Biochemist: Which surface of the target does the binder cover?

Structural biologist: A mostly helical face of a bacterial Fido domain-containing protein, with a hydrophobic middle and charged edges. The binder, a 93-residue minibinder, lays its second helix across it. Every structure and outcome here is computed, not measured.

Biochemist: The target sequence is: MIRLAKGQVLQMHAELIAAAGGSSGIRDEALLDAALAAPFMSFGGMDLYPSLEQKAARLGYGLIKNHAMIDGNKRIGAHAMLVFLALNGIRLQYTQEELYTIILDVASGKSSQENLLTWIEAHKKT

The starting binder is: DEELLSLYESIKKKFLKKFKARGDEDLIDFFLLFMTIVRLLLENEDGDEEKLEEAFDEFRDFVKDIDEEAVALVVELMEAIKKVKAGKKEEEQ

Modelled complex:
């Protein structure tokens, strides 16, 4: 399993801000650390998110909802999730409109972490 | 490989300039996603050539109806990566 390092996520965020605008920087570093760690947590020797898809959904959801960055939380949440899946061999097929819609729904509270997981599973390339 | 990294950065610059001129933020975001996936797959020595080809195929399909120059740049990057990988195999003999 290939896991994103904090520095890699911060580099991705910086590139997104530089390209599209917004304020750079971290609003709450503890919330960032929590979002990055949560997908890989275990309890009693059992992973809380056993599958790659579950880990990816937790990663994207946590980055969006924890709102750890000053700007670009939706974009870094989407990117980290999609990069994690691609690095680990999970291929998706979706339009930019489909991605935008699910990410916006997560940010607004219309979609849960489980809805995001269902979205990932529904868009896996056959 | 310092030569491949230089080409990677050159191509990234060309795409960003082109896509910023269009004013399409979704295109810029998808491009950055693709370039990040490629870079991280290359940095992973256990990186699967199949995963690299899949990433290139997905991005090429995305841009083929948008910009012919973008397709040409994707092919240029893919060929450069293949050349570097072929050279590494020869050195290991």
């Amino acid at each position: 399993m290939i896991r994103l390092a904090k520095g890699q996520v911060l580099q991705m965020h910086a590139e997104l801000i530089a390209a599209a605008g917004g304020s750079s920087g971290i609003r709450d570093e503890a919330l960032l650390d929590a979002a990055l760690a949560a997908p890989f947590m275990s309890f009693g020797g059992m992973d809380l998110y056993p599958s790659l898809e579950q880990k990816a959904a937790r990663l994207g959801y946590g980055l969006i909802k924890n709102h750890a960055m000053i700007d670009g939380n939706k974009r870094i949440g989407a990117h980290a999730m999609l990069v994690f899946l691609a690095l680990n061999g999970i291929r998706l097929q979706y339009t930019q409109e489909e991605l935008y819609t699910i990410i916006l729904d997560v940010a607004s509270g219309k979609s849960s972490q489980e809805n995001l997981l269902t979205w990932i599973e529904a868009h896996k390339k056959t | 490989d310092e030569e491949l990294l230089s080409l990677y950065e050159s191509i990234k610059k060309k795409f960003l300039k082109k896509f910023k001129a269009r004013g399409d933020e979704d295109l810029i975001d998808f491009f950055l996603l693709f370039m990040t996936i490629v870079r991280l797959l290359l940095e992973n020595e256990d990186g699967d050539e199949e995963k690299l080809e899949e990433a290139f195929d997905e991005f090429r399909d995305f841009v083929k109806d948008i910009d012919e120059e973008a397709v040409a740049l994707v092919v240029e990057l893919m060929e450069a990566i293949k050349k570097v990988k072929a050279g590494k195999k020869e050195e290991e003999q």

We compare each variant with the incumbent, the best design so far. Binder Leu40 packs against target Gln8 and Leu87. Is Leu40Arg likely to reinforce the interaction?

Structural biologist: No, it likely undermines it severely. No reliable bound arrangement emerges, presumably because a long, charged side chain fits poorly against Leu87.

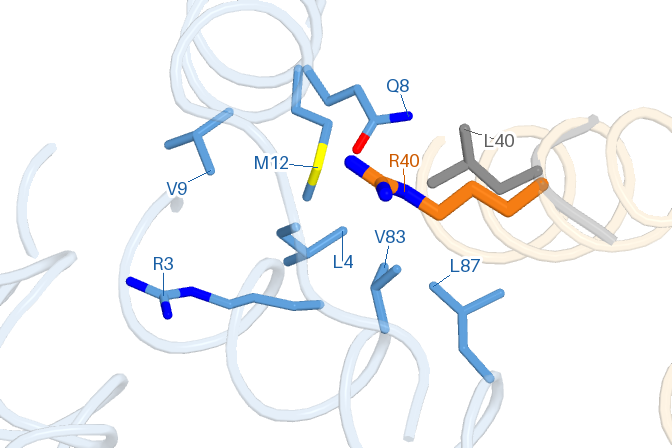
Leu40Arg laid onto the earlier design's pose near target Gln8 and Leu87, with the old side chain gray, the new one orange and target residues blue. Only one of the repeated predictions is pictured each time, with dashes for its possible hydrogen bonds; only those that persist from model to model count as bonds in the text.

Biochemist: Binder Lys51 touches target Gly89 and hydrogen-bonds to the Leu87 backbone, while binder Glu54 forms a salt bridge with target Arg91. How would affinity compare with Lys51Ile and Glu54Gly?

Structural biologist: It is predicted to be higher, making this the incumbent. Ile51 still touches Gly89, while Gly54 only grazes Arg91. Both polar links go, so the contacts don't explain the gain, and neither substitution can be credited alone.

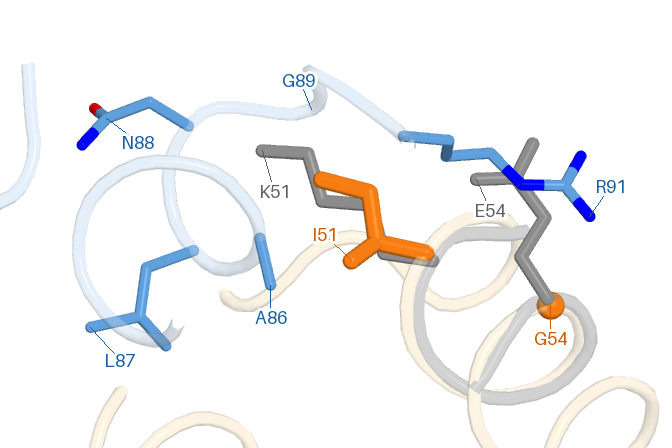
Lys51Ile and Glu54Gly beside target Leu87, Gly89 and Arg91.

Biochemist: Binder Leu32 rests on target Leu16, and binder Glu58 pairs with target Arg91 and Lys125. With Leu32Glu and Glu58Asp, does it hold on as well?

Structural biologist: No, less well in the prediction. Asp58 keeps both salt bridges. Glu32 touches Leu16 and Ala19 but sits near target Glu15, so repulsion is a plausible cause.

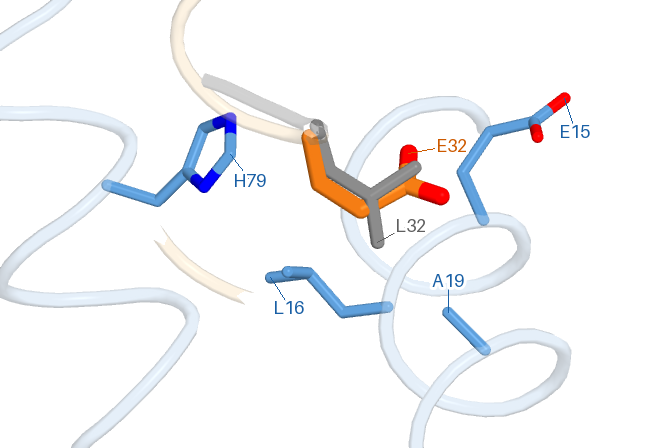
Leu32Glu near target Glu15, Leu16 and Ala19.

Biochemist: Back at binder Leu40, against target Gln8 and Leu87, is Leu40Val likely to strengthen the interaction?

Structural biologist: It likely leaves it as is, and the incumbent stays. Valine keeps both contacts and adds target Leu4, while binder Glu43 gains a hydrogen bond to Gln8. A smaller hydrophobic group apparently suffices.

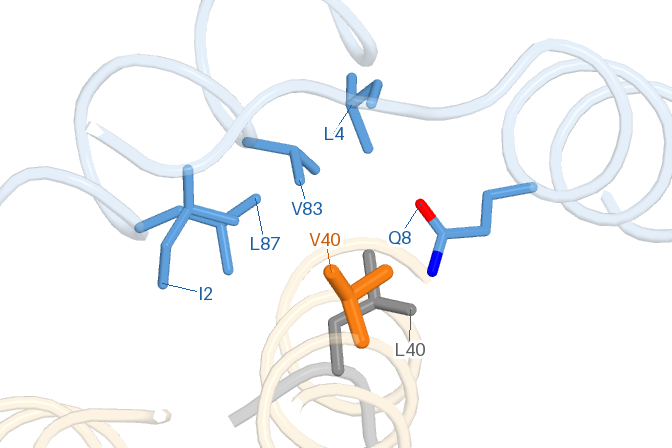
Leu40Val among target Leu4, Gln8 and Leu87.

Biochemist: Binder Leu33 packs on target His79 and Leu82, Ile51 on target Gly89, and Gly54 just brushes target Arg91. Imagine Leu33Tyr, Ile51Trp and Gly54Phe together.

Structural biologist: Expected affinity is far lower. Tyr33 trades His79 for target Val83 and Ala86, Trp51 moves to target Ile2, and Phe54 meets Ala86 and Arg91. Binder Glu58 loses its bridge to target Lys125. Three added rings may be too bulky to seat properly.

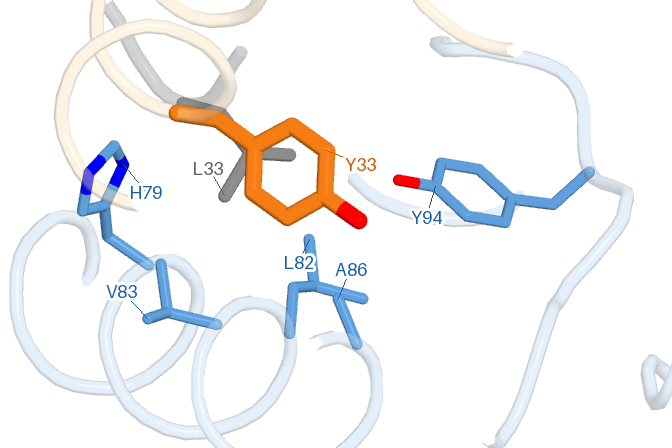
Leu33Tyr near target His79, Leu82, Val83 and Ala86.

Biochemist: Binder Asp29 pairs with target Arg75, Leu32 touches target Leu16, and Ile37 touches target Val83 and Ala86. Does the grip survive Asp29Glu, Leu32Met and Ile37Met?

Structural biologist: It is predicted to weaken greatly. Glu29 loses the salt bridge, Met32 leaves Leu16 for target Glu15 and Ala19, and Met37 exchanges Val83 for target Leu87. The longer side chains seem to miss their old partners, though I can't single one out.

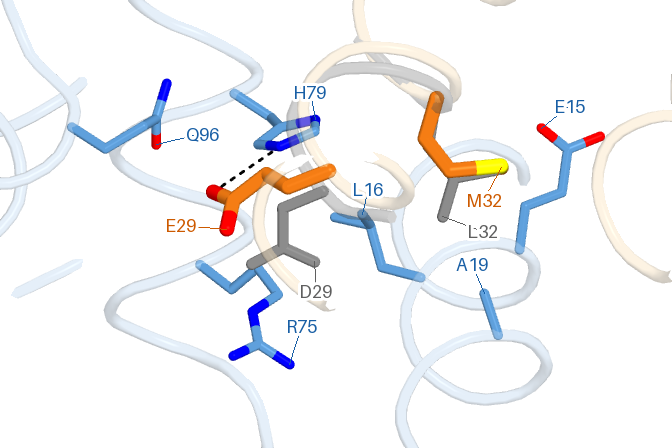
Leu32Met and Asp29Glu near target Glu15, Leu16, Ala19 and Arg75.

Biochemist: Would Leu40Ser reinforce binding where the binder's leucine meets target Gln8 and Leu87?

Structural biologist: No, it likely undermines it. Serine retains only Leu87. Taken with valine and arginine, this suggests the site wants a moderately sized hydrophobic side chain.

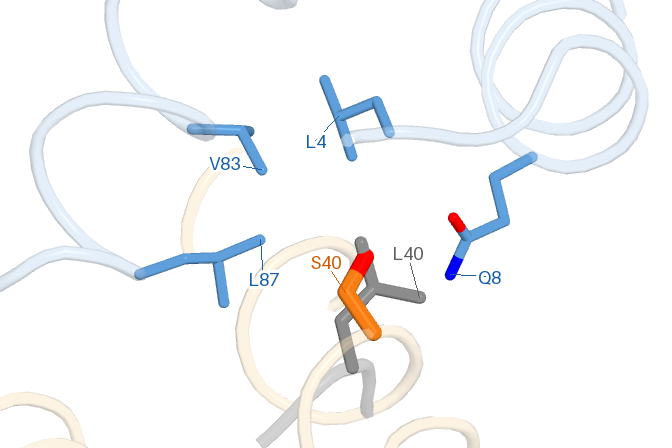
Leu40Ser near target Gln8 and Leu87.

Biochemist: Binder Lys12 forms a salt bridge with target Glu15, Lys20 skims target Ala18 and Ala19, and Leu32 sits on target Leu16. How does affinity compare with Lys12Phe, Lys20Arg and Leu32Lys?

Structural biologist: It is modelled as far lower, with no dependable docked structure. Placing a charge against Leu16 may be costly, but the three substitutions aren't separated.

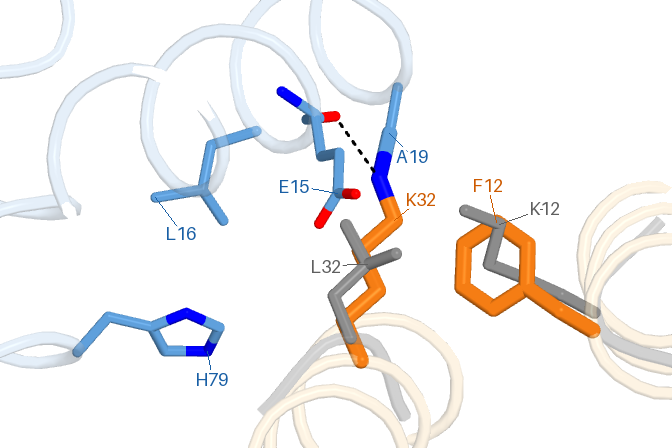
Leu32Lys and Lys12Phe near target Glu15 and Leu16.

Biochemist: Binder Asp29 bridges to target Arg75, and Gly54 hardly reaches target Arg91. Does a variant with Asp29Gln and Gly54Tyr hold on as well?

Structural biologist: Yes, about as well by prediction, so the incumbent stands. Gln29 gives up the bridge, and Tyr54 packs against Arg91. Either both matter little or their effects cancel.

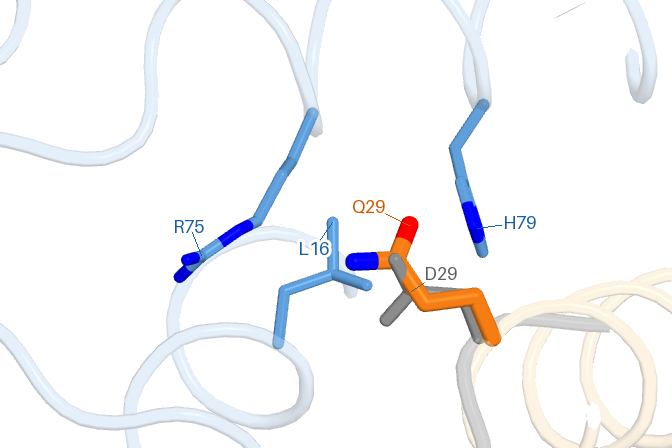
Asp29Gln near target Arg75 and His79.

Biochemist: Binder Thr36 contacts target Met12 and Val83. Is Thr36Ser likely to reinforce the interaction?

Structural biologist: Yes, likely so, and it becomes the incumbent. Ser36 keeps Met12, loses Val83, and both touches and hydrogen-bonds to target His79. Removing the methyl group may let the hydroxyl turn toward the histidine.

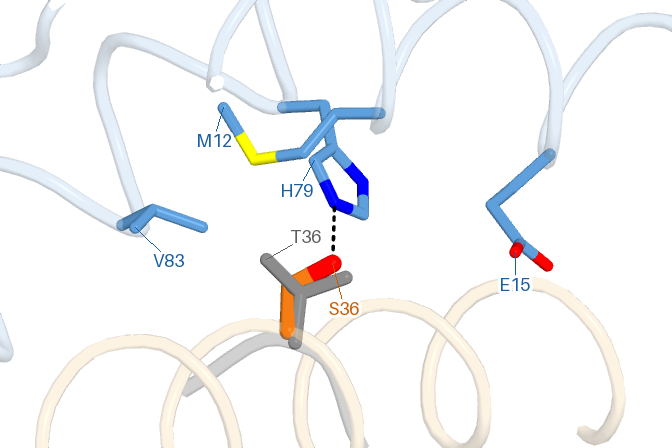
Thr36Ser among target Met12, His79 and Val83.

Biochemist: Binder Ser10 has no steady contact with the target. What would Ser10Arg do to affinity?

Structural biologist: Predicted affinity is roughly unchanged, and it isn't kept. The arginine finds no lasting partner either.

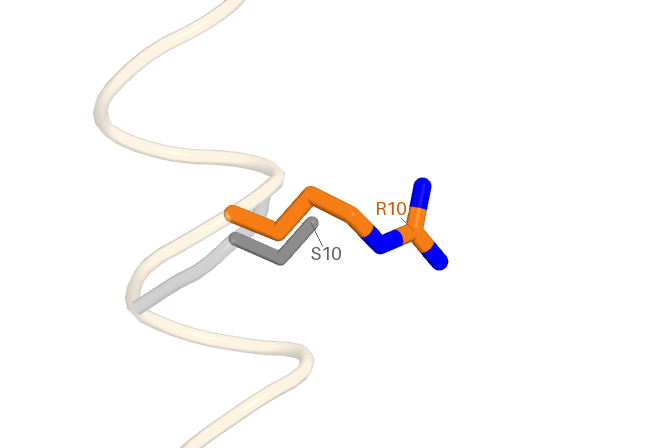
Ser10Arg, with no target residue close enough to draw.

Biochemist: Binder Glu58 bridges to target Arg91 and Lys125. With Glu58Asp alone, does it hold on as well?

Structural biologist: Yes, and even better in the prediction, giving a new incumbent. Both bridges persist. Binder Lys20 gains a hydrogen bond to the target's Ala18 backbone, Ile51 reaches target Leu87, and Phe62 reaches target Gln96. The shorter acid may let the binder settle closer. It also points to Leu32Glu as the problem in the earlier pairing, although that variant lacked Ser36.

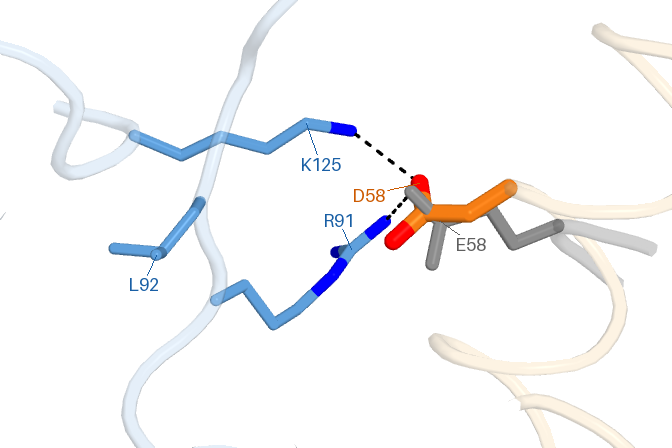
Glu58Asp beside target Arg91 and Lys125.

Biochemist: Binder Lys12 packs and pairs with target Glu15, Asp26 touches target Gln96, and Phe30 grazes target Tyr94 and Gln96. Are Lys12Phe, Asp26Gly and Phe30Gln likely to strengthen binding?

Structural biologist: Yes, likely, and all three enter the incumbent. Gln30 hydrogen-bonds to Tyr94 and packs on Gln96, which Gly26 now scarcely touches. Phe12 leans on Glu15, and binder Arg39 takes over the salt bridge. Binder Phe62 loses Gln96, and Ser36 loses its packing on target His79. An amide may suit this polar edge, but the credit belongs to the set. Phe12 evidently needn't have caused the earlier loss.

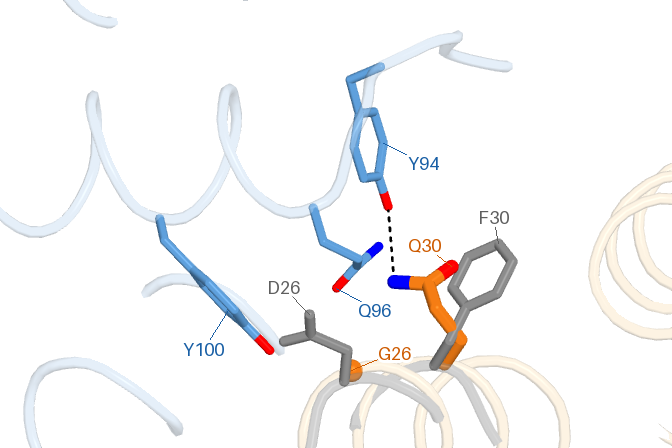
Phe30Gln and Asp26Gly near target Tyr94, Gln96 and Tyr100.

Biochemist: Binder Glu43 only brushes target Gln8. How would affinity compare with Glu43Gln?

Structural biologist: It is expected to be comparable, so Glu43 stays. The glutamine is equally marginal, suggesting charge matters little here.

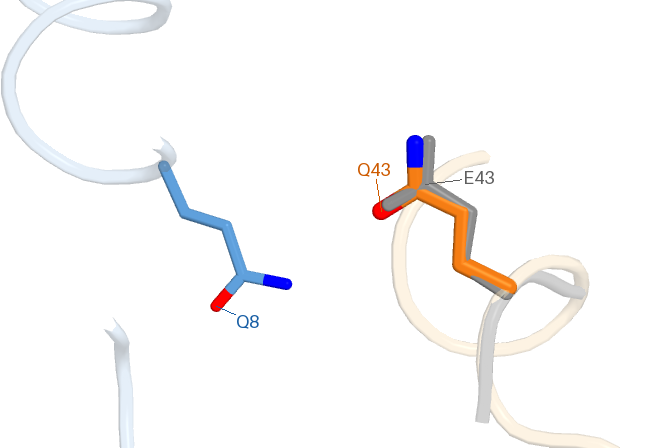
Glu43Gln near target Gln8.

Biochemist: Binder Glu25 forms a salt bridge with target Arg75, while Phe34 makes no stable target contact. Does it hold on as well with Glu25Ser and Phe34Ala?

Structural biologist: No, far less well in the prediction. Ser25 barely reaches Arg75, Ala34 remains out of contact, and binder Gln30 loses its hydrogen bond to target Tyr94. The missing bridge could be responsible, or Phe34 may support the binder's own fold.

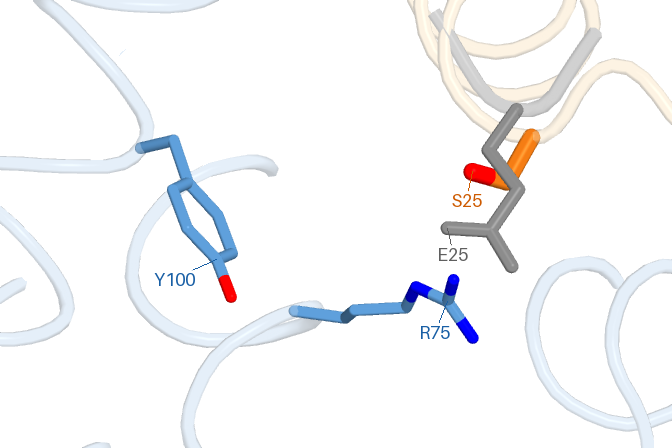
Glu25Ser near target Arg75 and Tyr100.

Biochemist: Binder Asp61 has no lasting target partner. Is Asp61Ala likely to reinforce the interaction?

Structural biologist: No, it likely changes little and isn't carried forward. Alanine makes no steady contact either.

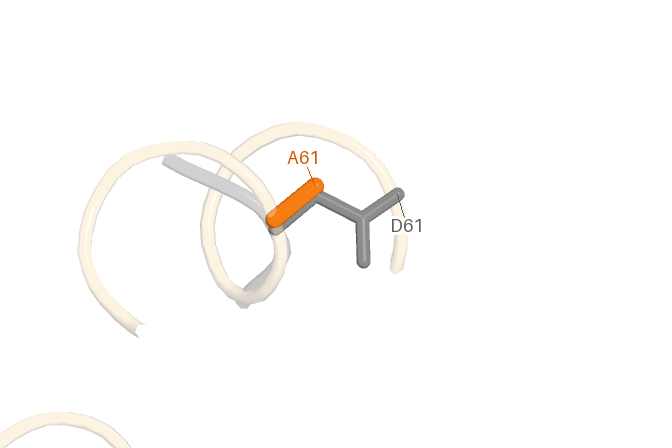
Asp61Ala, with no target residue close enough to draw.

Biochemist: Binder Leu73, in the fourth helix, also lacks a steady target contact. How would affinity compare with Leu73Asp?

Structural biologist: It is computed to be about the same, so the incumbent remains. Asp73 stays off the interface. Some contacts shift elsewhere, including loss of binder Arg39's bridge to target Glu15, with no clear net effect.

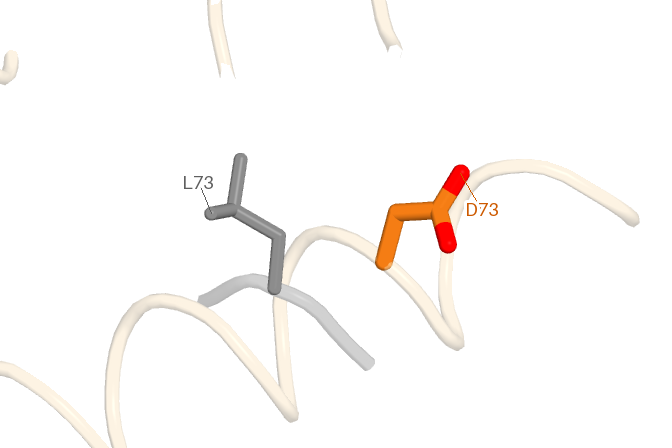
Leu73Asp, with the old binder laid onto the new pose and no target residue close enough to draw.

Biochemist: Which design is best overall?

Structural biologist: The one carrying Lys12Phe, Asp26Gly, Phe30Gln, Thr36Ser, Lys51Ile, Glu54Gly and Glu58Asp. Its interface is confidently modelled, and it is predicted to bind far better than the start.

Its sequence is: DEELLSLYESIFKKFLKKFKARGDEGLIDQFLLFMSIVRLLLENEDGDEEILEGAFDDFRDFVKDIDEEAVALVVELMEAIKKVKAGKKEEEQ

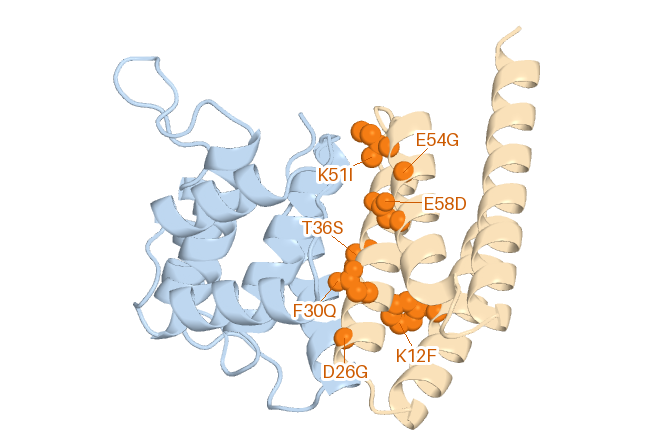
The final complex, with the target pale blue, the binder pale orange and side chains that differ from the start as orange spheres.

Biochemist: So what does this target want from a binder?

Structural biologist: The predictions favor an aliphatic core, with binder Leu32 on target Leu16, and binder Leu33, Ile37, Leu40, Leu41 and Ile51 over the patch formed by target Leu82, Val83, Ala86 and Leu87. Valine also serves at 40. Within that core, they favor serine at 36, hydrogen-bonding to target His79.

At the edges, they favor a short acid at binder 58 for target Arg91 and Lys125. The best design also sets Glu25 and Asp29 against target Arg75, and Gln30 against target Tyr94, though none was tested alone and Asp29 appears replaceable.

They argue against arginine or serine at binder 40 and, less directly, against charge at 32, several bulkier side chains at once, or trimming Glu25 and Phe34 together. The substitutions tried at binder 10, 43, 61 and 73 make little predicted difference.